# Reading a minibinder's interface with a PIN-family toxin

The target is a putative bacterial toxin of the PIN family, part of a toxin-antitoxin system.

Target sequence: MRVVLDSNVLIAAFATRGLCESLVEVCLSDHEIILSEHLLSEVQRNLTVKIRLPIGIIQDIISLLRDRGTLMVPDFVGEDACRDADDIPILGLAQAASADCIVTGDKDLLVVGRFGTIPIYSPRMFADSLRQEKASNQAAQSDSQGCRVLKNRGD

Its binding site is mostly helical, with some loops, and mixes hydrophobic and charged side chains. A 64-residue minibinder meets it mainly through the binder's first and third helices.

Starting binder: QPLSESELFSRAARRFRRFLIDEYGIPEDAVYKNDGPFIALMEFLNSDEDITLLEFLRRNGYVQ

Co-folded model of the target and the binder:
């Protein structure tokens, strides 16, 4: 899957053990994390200014994300797409990448629920989608029906 | 030998969590068990307030 994770999901994955950590680990090994310079700068700003994390740790986090993610330039998105204008670049990124989903804990984005054909998931909803996709993949390896569907939708 | 993506992720995460425990006094089990201080971190990150995490935790009674 091509997955857009918001800055706070990315930060939570490093900050604590839990659902966000597990989801980012799965994305690093089995999926494609879609990033932009704006998203990376938001992660860096929050770690530097709000958390005051030591620069060495910040640089390790940003370097890992930049090296393993797919950097793209967001498309333009109209101001009406969500309540918080700071969230518009993540919608534009998902559109530019033809992302399979957006993952966020932000209620303003979750209220939007979907951007075009792109679902907006909470971390829990994303975990559920991965569980269903994994079951489909195992069935597809013994049955071509599931494999064909994934190819037509995932690329 | 270069570290794998999973190993690089794990190392950065351990350093981040160690920093939260050592410098902010967040209880070690809170960082590993998704309880009150973790929920506060997510609330803080989603807030528009221009304060540090430590100021937020103190004001909301999560740490001294």

Every structure and binding verdict here comes from computation, with no experiment behind it. Each design mutates the best one so far, the incumbent, and is compared with it.

## Phe44→Thr

Q: How does Phe44→Thr rate as a change to binding?

A: Neutral, by prediction, so the incumbent stays. In helix 3, phenylalanine rests against target Lys50. Threonine keeps that contact and adds a backbone hydrogen bond to it, which may offset losing the ring.

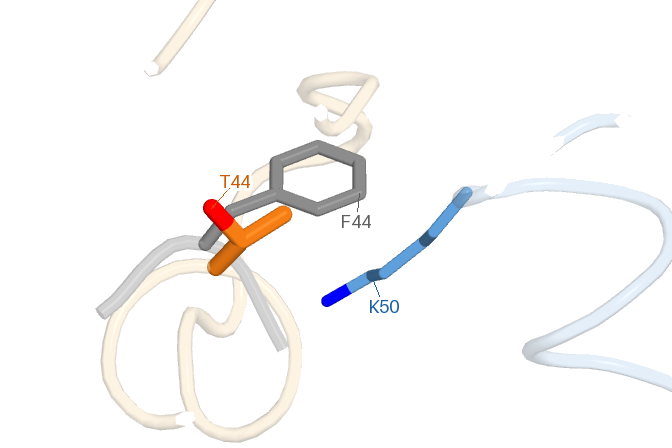
Phe44→Thr beside target Lys50, with the old side chain gray, the new one orange and the target blue. The close-ups each come from a single predicted structure, whose polar contacts are dashed; the text follows the consensus of the predictions, so the two can differ.

## Leu41→Val

Q: How would binding shift with Leu41→Val?

A: It is predicted to strengthen, and this design becomes the incumbent. Leucine in helix 3 only grazes target Ala15 and Ile51, whereas valine sits against target Ala12. Binder Arg17 also gains hydrogen bonds to the target backbone at Ala13, Phe14 and Thr16. The shorter side chain may let the binder settle more snugly.

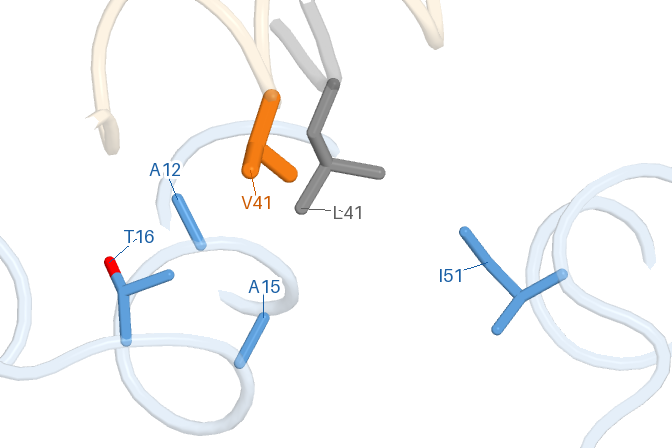
Leu41→Val among target Ala12, Ala15, Thr16 and Ile51.

## Phe38→Trp

Q: Tighter or looser binding after Phe38→Trp?

A: Neither, as modelled, and the incumbent holds. Phenylalanine in helix 3 lies against target Leu19 and Cys20. Tryptophan's larger ring also reaches target Gly18 and Pro123, but covering more surface brings no evident benefit.

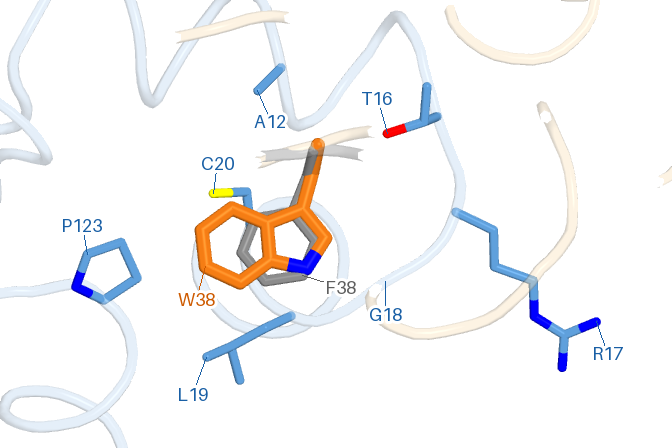
Phe38→Trp near target Gly18, Leu19, Cys20 and Pro123.

## Phe16→Arg

Q: Is the Phe16→Arg variant predicted to be the better binder?

A: No, it is predicted far worse, and phenylalanine stays. From helix 1, the ring fills a hydrophobic pocket formed by target Ile11, Phe14, Ala15, Leu47, Ile51, Leu53 and Ile61. With arginine, no reliable bound arrangement emerges, probably because burying a charge among these groups is too costly.

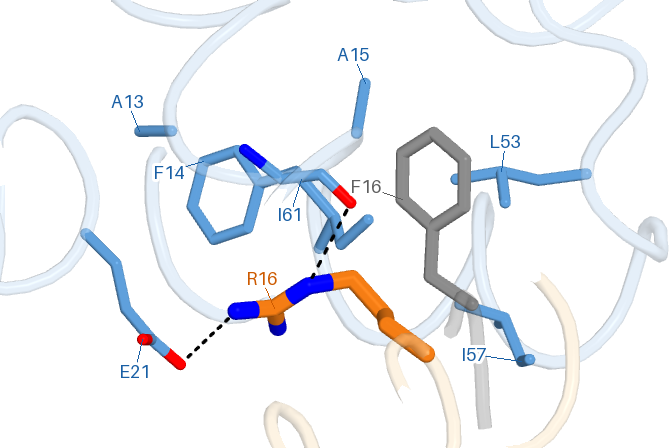
Phe16→Arg amid target Phe14, Ala15, Leu53, Ile57 and Ile61.

## Leu45→Tyr

Q: How should we rate Leu45→Tyr?

A: Harmful to predicted binding, so it is dropped. Leucine in helix 3 touches target Asn8, Ile11, Asn46, Lys50 and Ile51. Tyrosine loses the last two, including a backbone hydrogen bond to Lys50, and binder Met42 loses contacts too. The ring may be too bulky here.

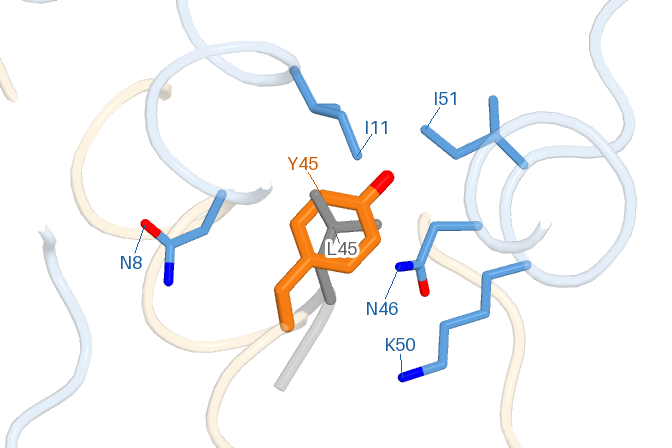
Leu45→Tyr with target Asn8, Ile11, Asn46, Lys50 and Ile51.

## Arg15→Leu

Q: What happens to binding if the binder takes on Arg15→Leu?

A: Little shift is expected, and the incumbent remains. Arginine in helix 1 leans on target Ile57 and forms a salt bridge with target Asp60. Leucine keeps only the Ile57 contact, suggesting that the bridge contributes little.

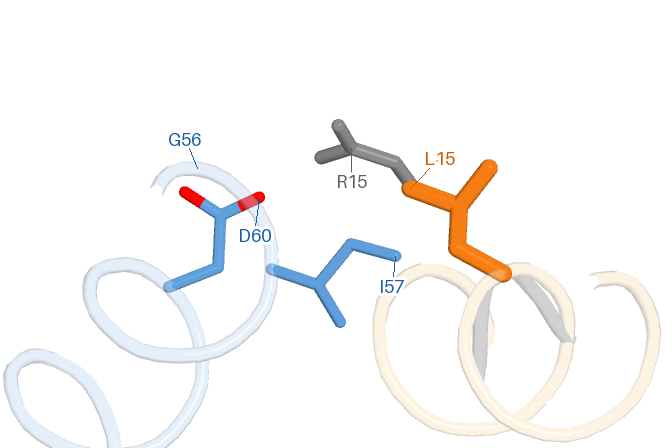
Arg15→Leu beside target Gly56, Ile57 and Asp60.

## Leu20→Phe

Q: Tighter or looser after Leu20→Phe?

A: Looser, by prediction, so leucine stays. This helix 1 position touches target Ala15, and phenylalanine adds target Ile51. However, binder Arg17 loses its hydrogen bond to target Phe14, and binder Met42 leaves target Cys20 and Gly105. The ring may nudge the binder out of its fit.

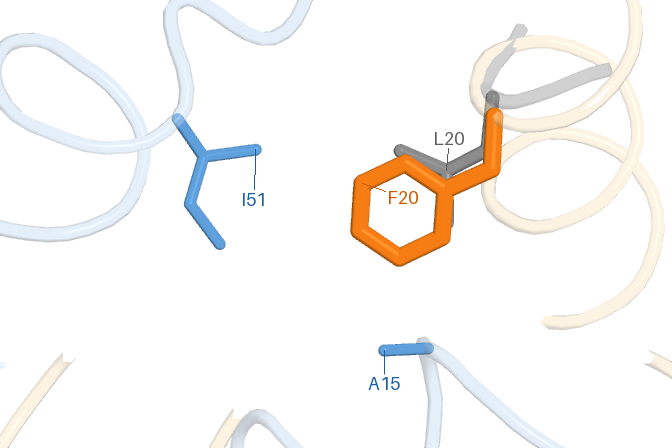
Leu20→Phe near target Ala15 and Ile51.

## Arg17→Ala

Q: Is Arg17→Ala predicted to make a better binder?

A: No, a worse one is predicted, and the incumbent stands. From helix 1, arginine hydrogen-bonds to the target backbone at Ala13, Phe14 and Thr16 and forms a salt bridge with target Glu21. Alanine's methyl group can do neither and merely brushes target Ala15, which likely explains the loss.

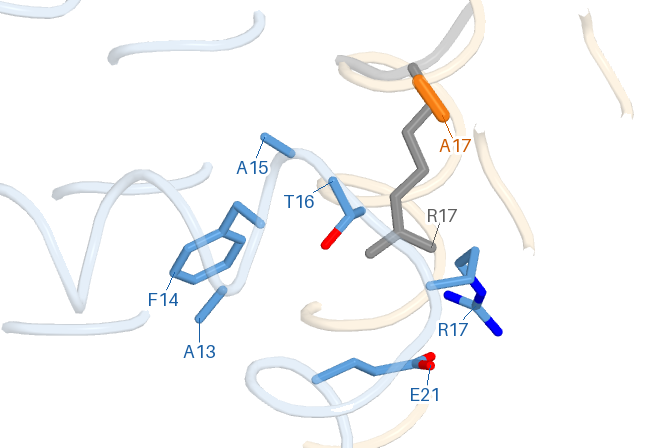
Binder Arg17→Ala facing target Ala13, Phe14, Ala15, Thr16 and Glu21.

## Tyr24→Gln + Phe38→Tyr

Q: How does Tyr24→Gln + Phe38→Tyr rate?

A: Highly beneficial to predicted binding, and both mutations join the incumbent. In helix 1, glutamine keeps tyrosine's hydrogen bond to the backbone of target Ile51 but gives up its packing there. Binder Tyr38 still lies against target Leu19 and Cys20 and adds a backbone hydrogen bond with target Thr16, while binder Phe44 gains one with target Lys50. These bonds may help, but neither mutation can be credited alone.

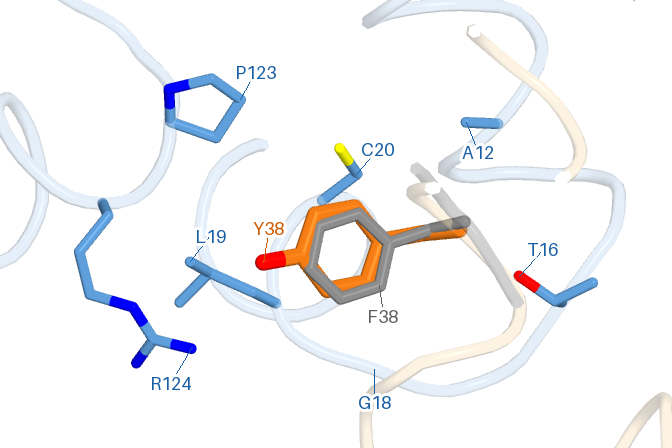
Phe38→Tyr near target Thr16, Leu19, Cys20 and Pro123.

## Phe44→Ile

Q: How would binding shift with Phe44→Ile?

A: It is expected to weaken, so phenylalanine stays. Binder Phe44 now contacts target Lys50 and Ile51, with a backbone hydrogen bond to Lys50, which isoleucine scarcely reaches. Threonine made that bond and was tolerated in the starting binder, so the bond may matter more than the ring.

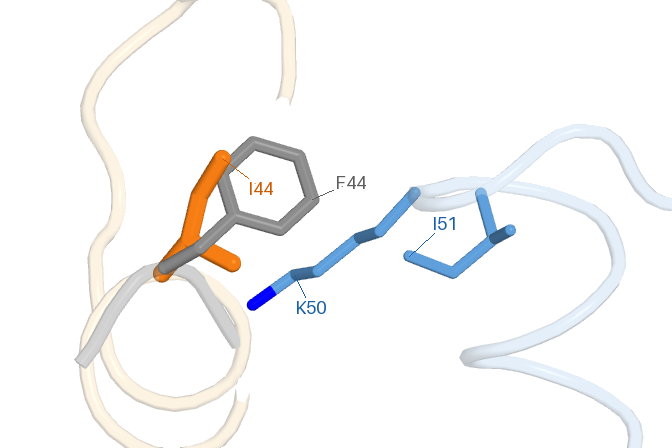
Phe44→Ile beside target Lys50 and Ile51.

## Arg15→Glu + Lys33→Asp

Q: Tighter or looser after Arg15→Glu + Lys33→Asp?

A: Neither, in the prediction, and the incumbent holds. Glutamate still touches target Ile57 but puts a like charge beside target Asp60, where the salt bridge was. In helix 2, lysine only skims target Arg17, and aspartate makes no lasting contact. Both positions appear peripheral.

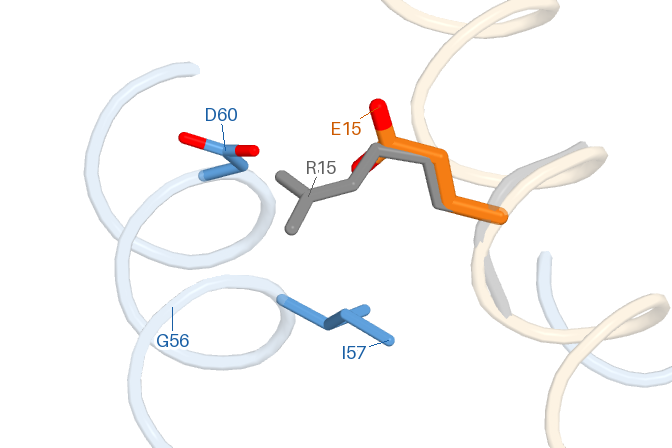
Arg15→Glu near target Gly56, Ile57 and Asp60.

## Glu5→Pro + Leu45→Asp

Q: Is Glu5→Pro + Leu45→Asp predicted to bind better?

A: No, it is predicted comparable and is not kept. Early in helix 1, proline retains contact with target Arg68 but loses the salt bridge. Aspartate trades leucine's contacts with target Ile11 and Ile51 for hydrogen bonds to target Asn46 and the backbone of target Asn8. Polar bonding may compensate for lost hydrophobic contact.

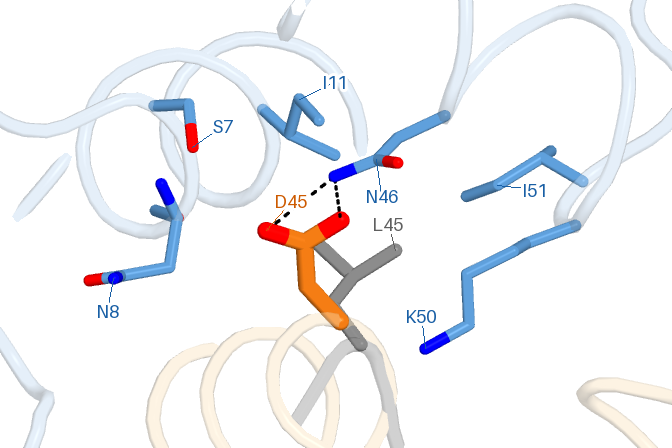
Leu45→Asp among target Asn8, Ile11, Asn46, Lys50 and Ile51.

## Met42→Val + Leu45→Asp

Q: How should we rate Met42→Val + Leu45→Asp?

A: Very harmful to predicted binding, so the incumbent stays. From helix 3, methionine spans target Asn8, Val9, Cys20, Gly105 and Pro123, while valine reaches only Asn8 and Gly105. Aspartate again bonds to target Asn46, but not to Asn8. Its earlier tolerance casts suspicion on valine, or on shortening both neighbours together.

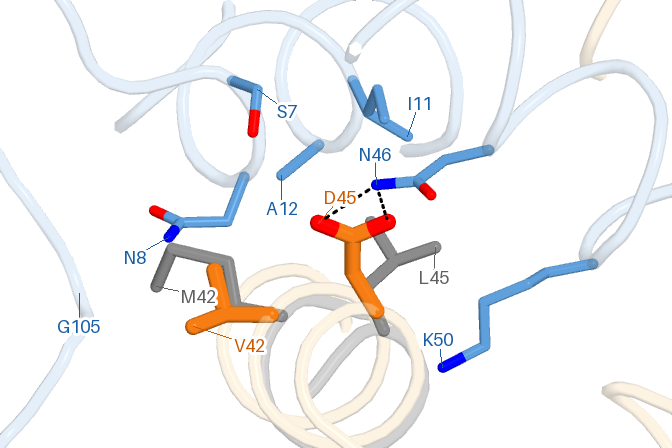
Met42→Val + Leu45→Asp with target Asn8, Ile11, Asn46, Lys50 and Gly105.

## Arg15→Glu + Met42→Ser

Q: How would binding respond to Arg15→Glu + Met42→Ser?

A: It is predicted to weaken, and the pair is dropped. Serine hydrogen-bonds to target Asn8 but forfeits methionine's broad packing, and binder Val41 leaves target Ala12. Glutamate again faces target Asp60, as was tolerated before, making serine the likelier cause.

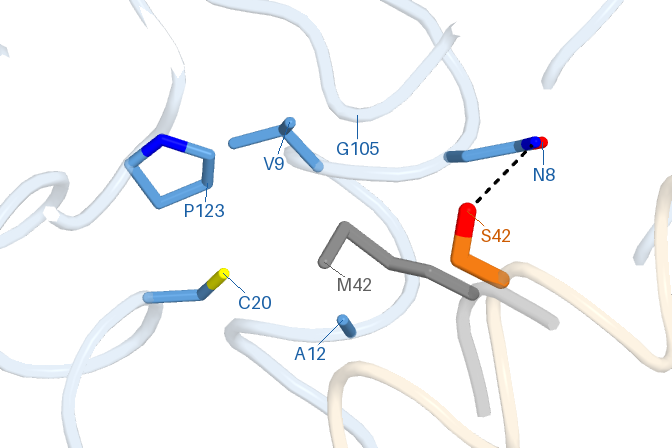
Met42→Ser near target Asn8, Val9, Cys20, Gly105 and Pro123.

## Pro37→Ile

Q: Tighter or looser after Pro37→Ile?

A: Tighter, as computed, giving a new incumbent. Both side chains touch target Thr16 from helix 3, and binder Tyr38 gains contact with target Pro123. The contacts explain little, though replacing rigid proline may let the helix adjust.

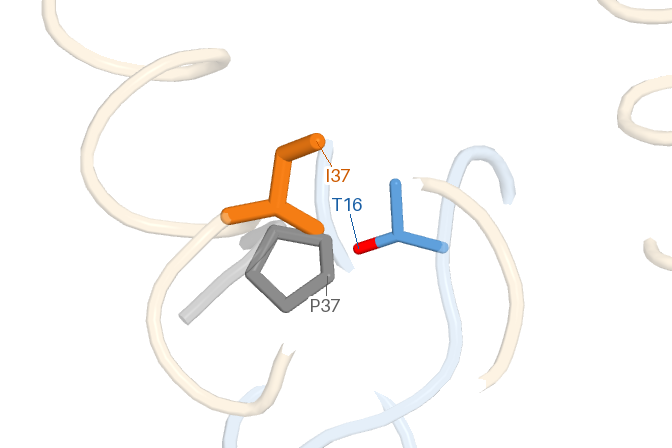
Pro37→Ile beside target Thr16.

## Arg15→Glu

Q: Is Arg15→Glu alone predicted to give the better binder?

A: No, it is predicted comparable, and arginine stays. Contact with target Ile57 persists, while the salt bridge to target Asp60 gives way to neighbouring like charges. Perhaps water screens this pair.

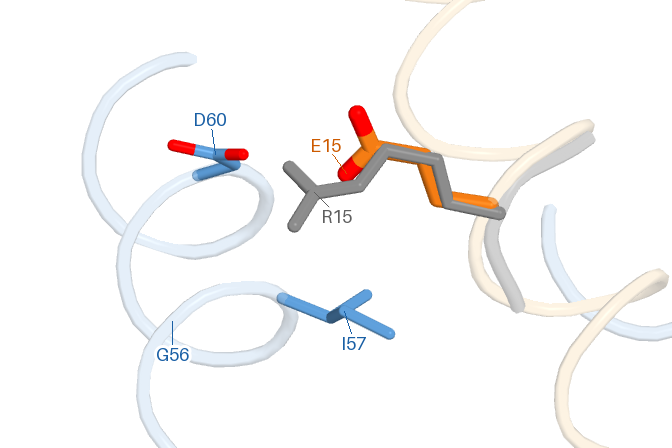
Arg15→Glu alongside target Gly56, Ile57 and Asp60.

## Ala12→Thr + Arg15→Gly

Q: How does Ala12→Thr + Arg15→Gly rate?

A: Neutral for predicted binding, leaving the incumbent in place. In helix 1, threonine keeps alanine's contact with target Phe14 and adds target Asp60 and Ile61. Glycine loses the salt bridge and hardly meets target Ile57. The effects may cancel, or both may be small.

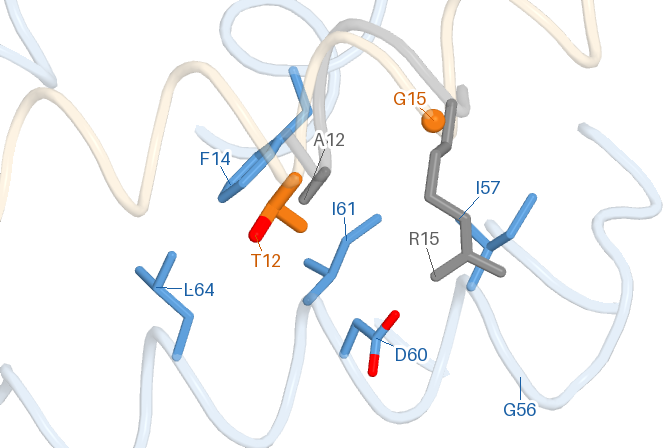
Binder Ala12→Thr + Arg15→Gly near target Phe14, Ile57, Asp60 and Ile61.

## What this target wants

The best design carries Tyr24→Gln + Pro37→Ile + Phe38→Tyr + Leu41→Val. It is predicted to bind far better than the start, with a confidently modelled interface.

Final binder: QPLSESELFSRAARRFRRFLIDEQGIPEDAVYKNDGIYIAVMEFLNSDEDITLLEFLRRNGYVQ

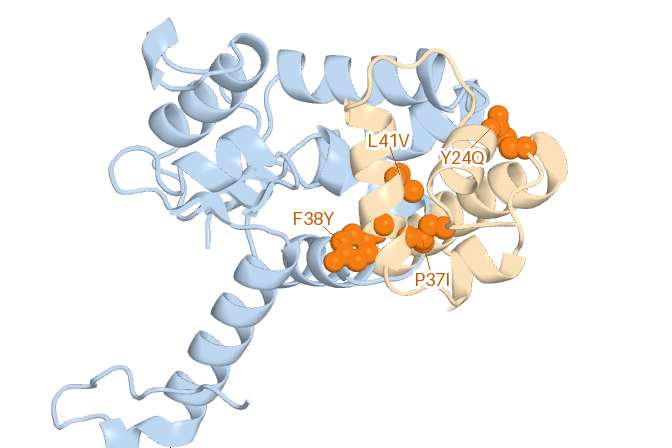
The final complex, with the target pale blue, the binder pale orange and side chains that differ from the start as orange spheres.

On binder helix 1, the predictions favor Phe16 in the hydrophobic pocket, Arg17 bonding to the target's backbone and Glu21, and leucine over phenylalanine at position 20. Binder Phe9 also makes broad contact but is untested. Position 15 tolerates even charge reversal, so a visible salt bridge need not be an important one.

On binder helix 3, they favor isoleucine at 37, compact valine at 41 and, judging from paired mutations, long, flexible methionine at 42. Binder Tyr38 and Gln24 are favored as a pair. Position 44 appears best served by a residue that keeps the backbone bond to target Lys50, and leucine suits position 45.

They disfavor arginine in the pocket at binder position 16, alanine at 17, aromatic bulk at 20 or 45, isoleucine at 44, and shortening 42, especially alongside aspartate at 45.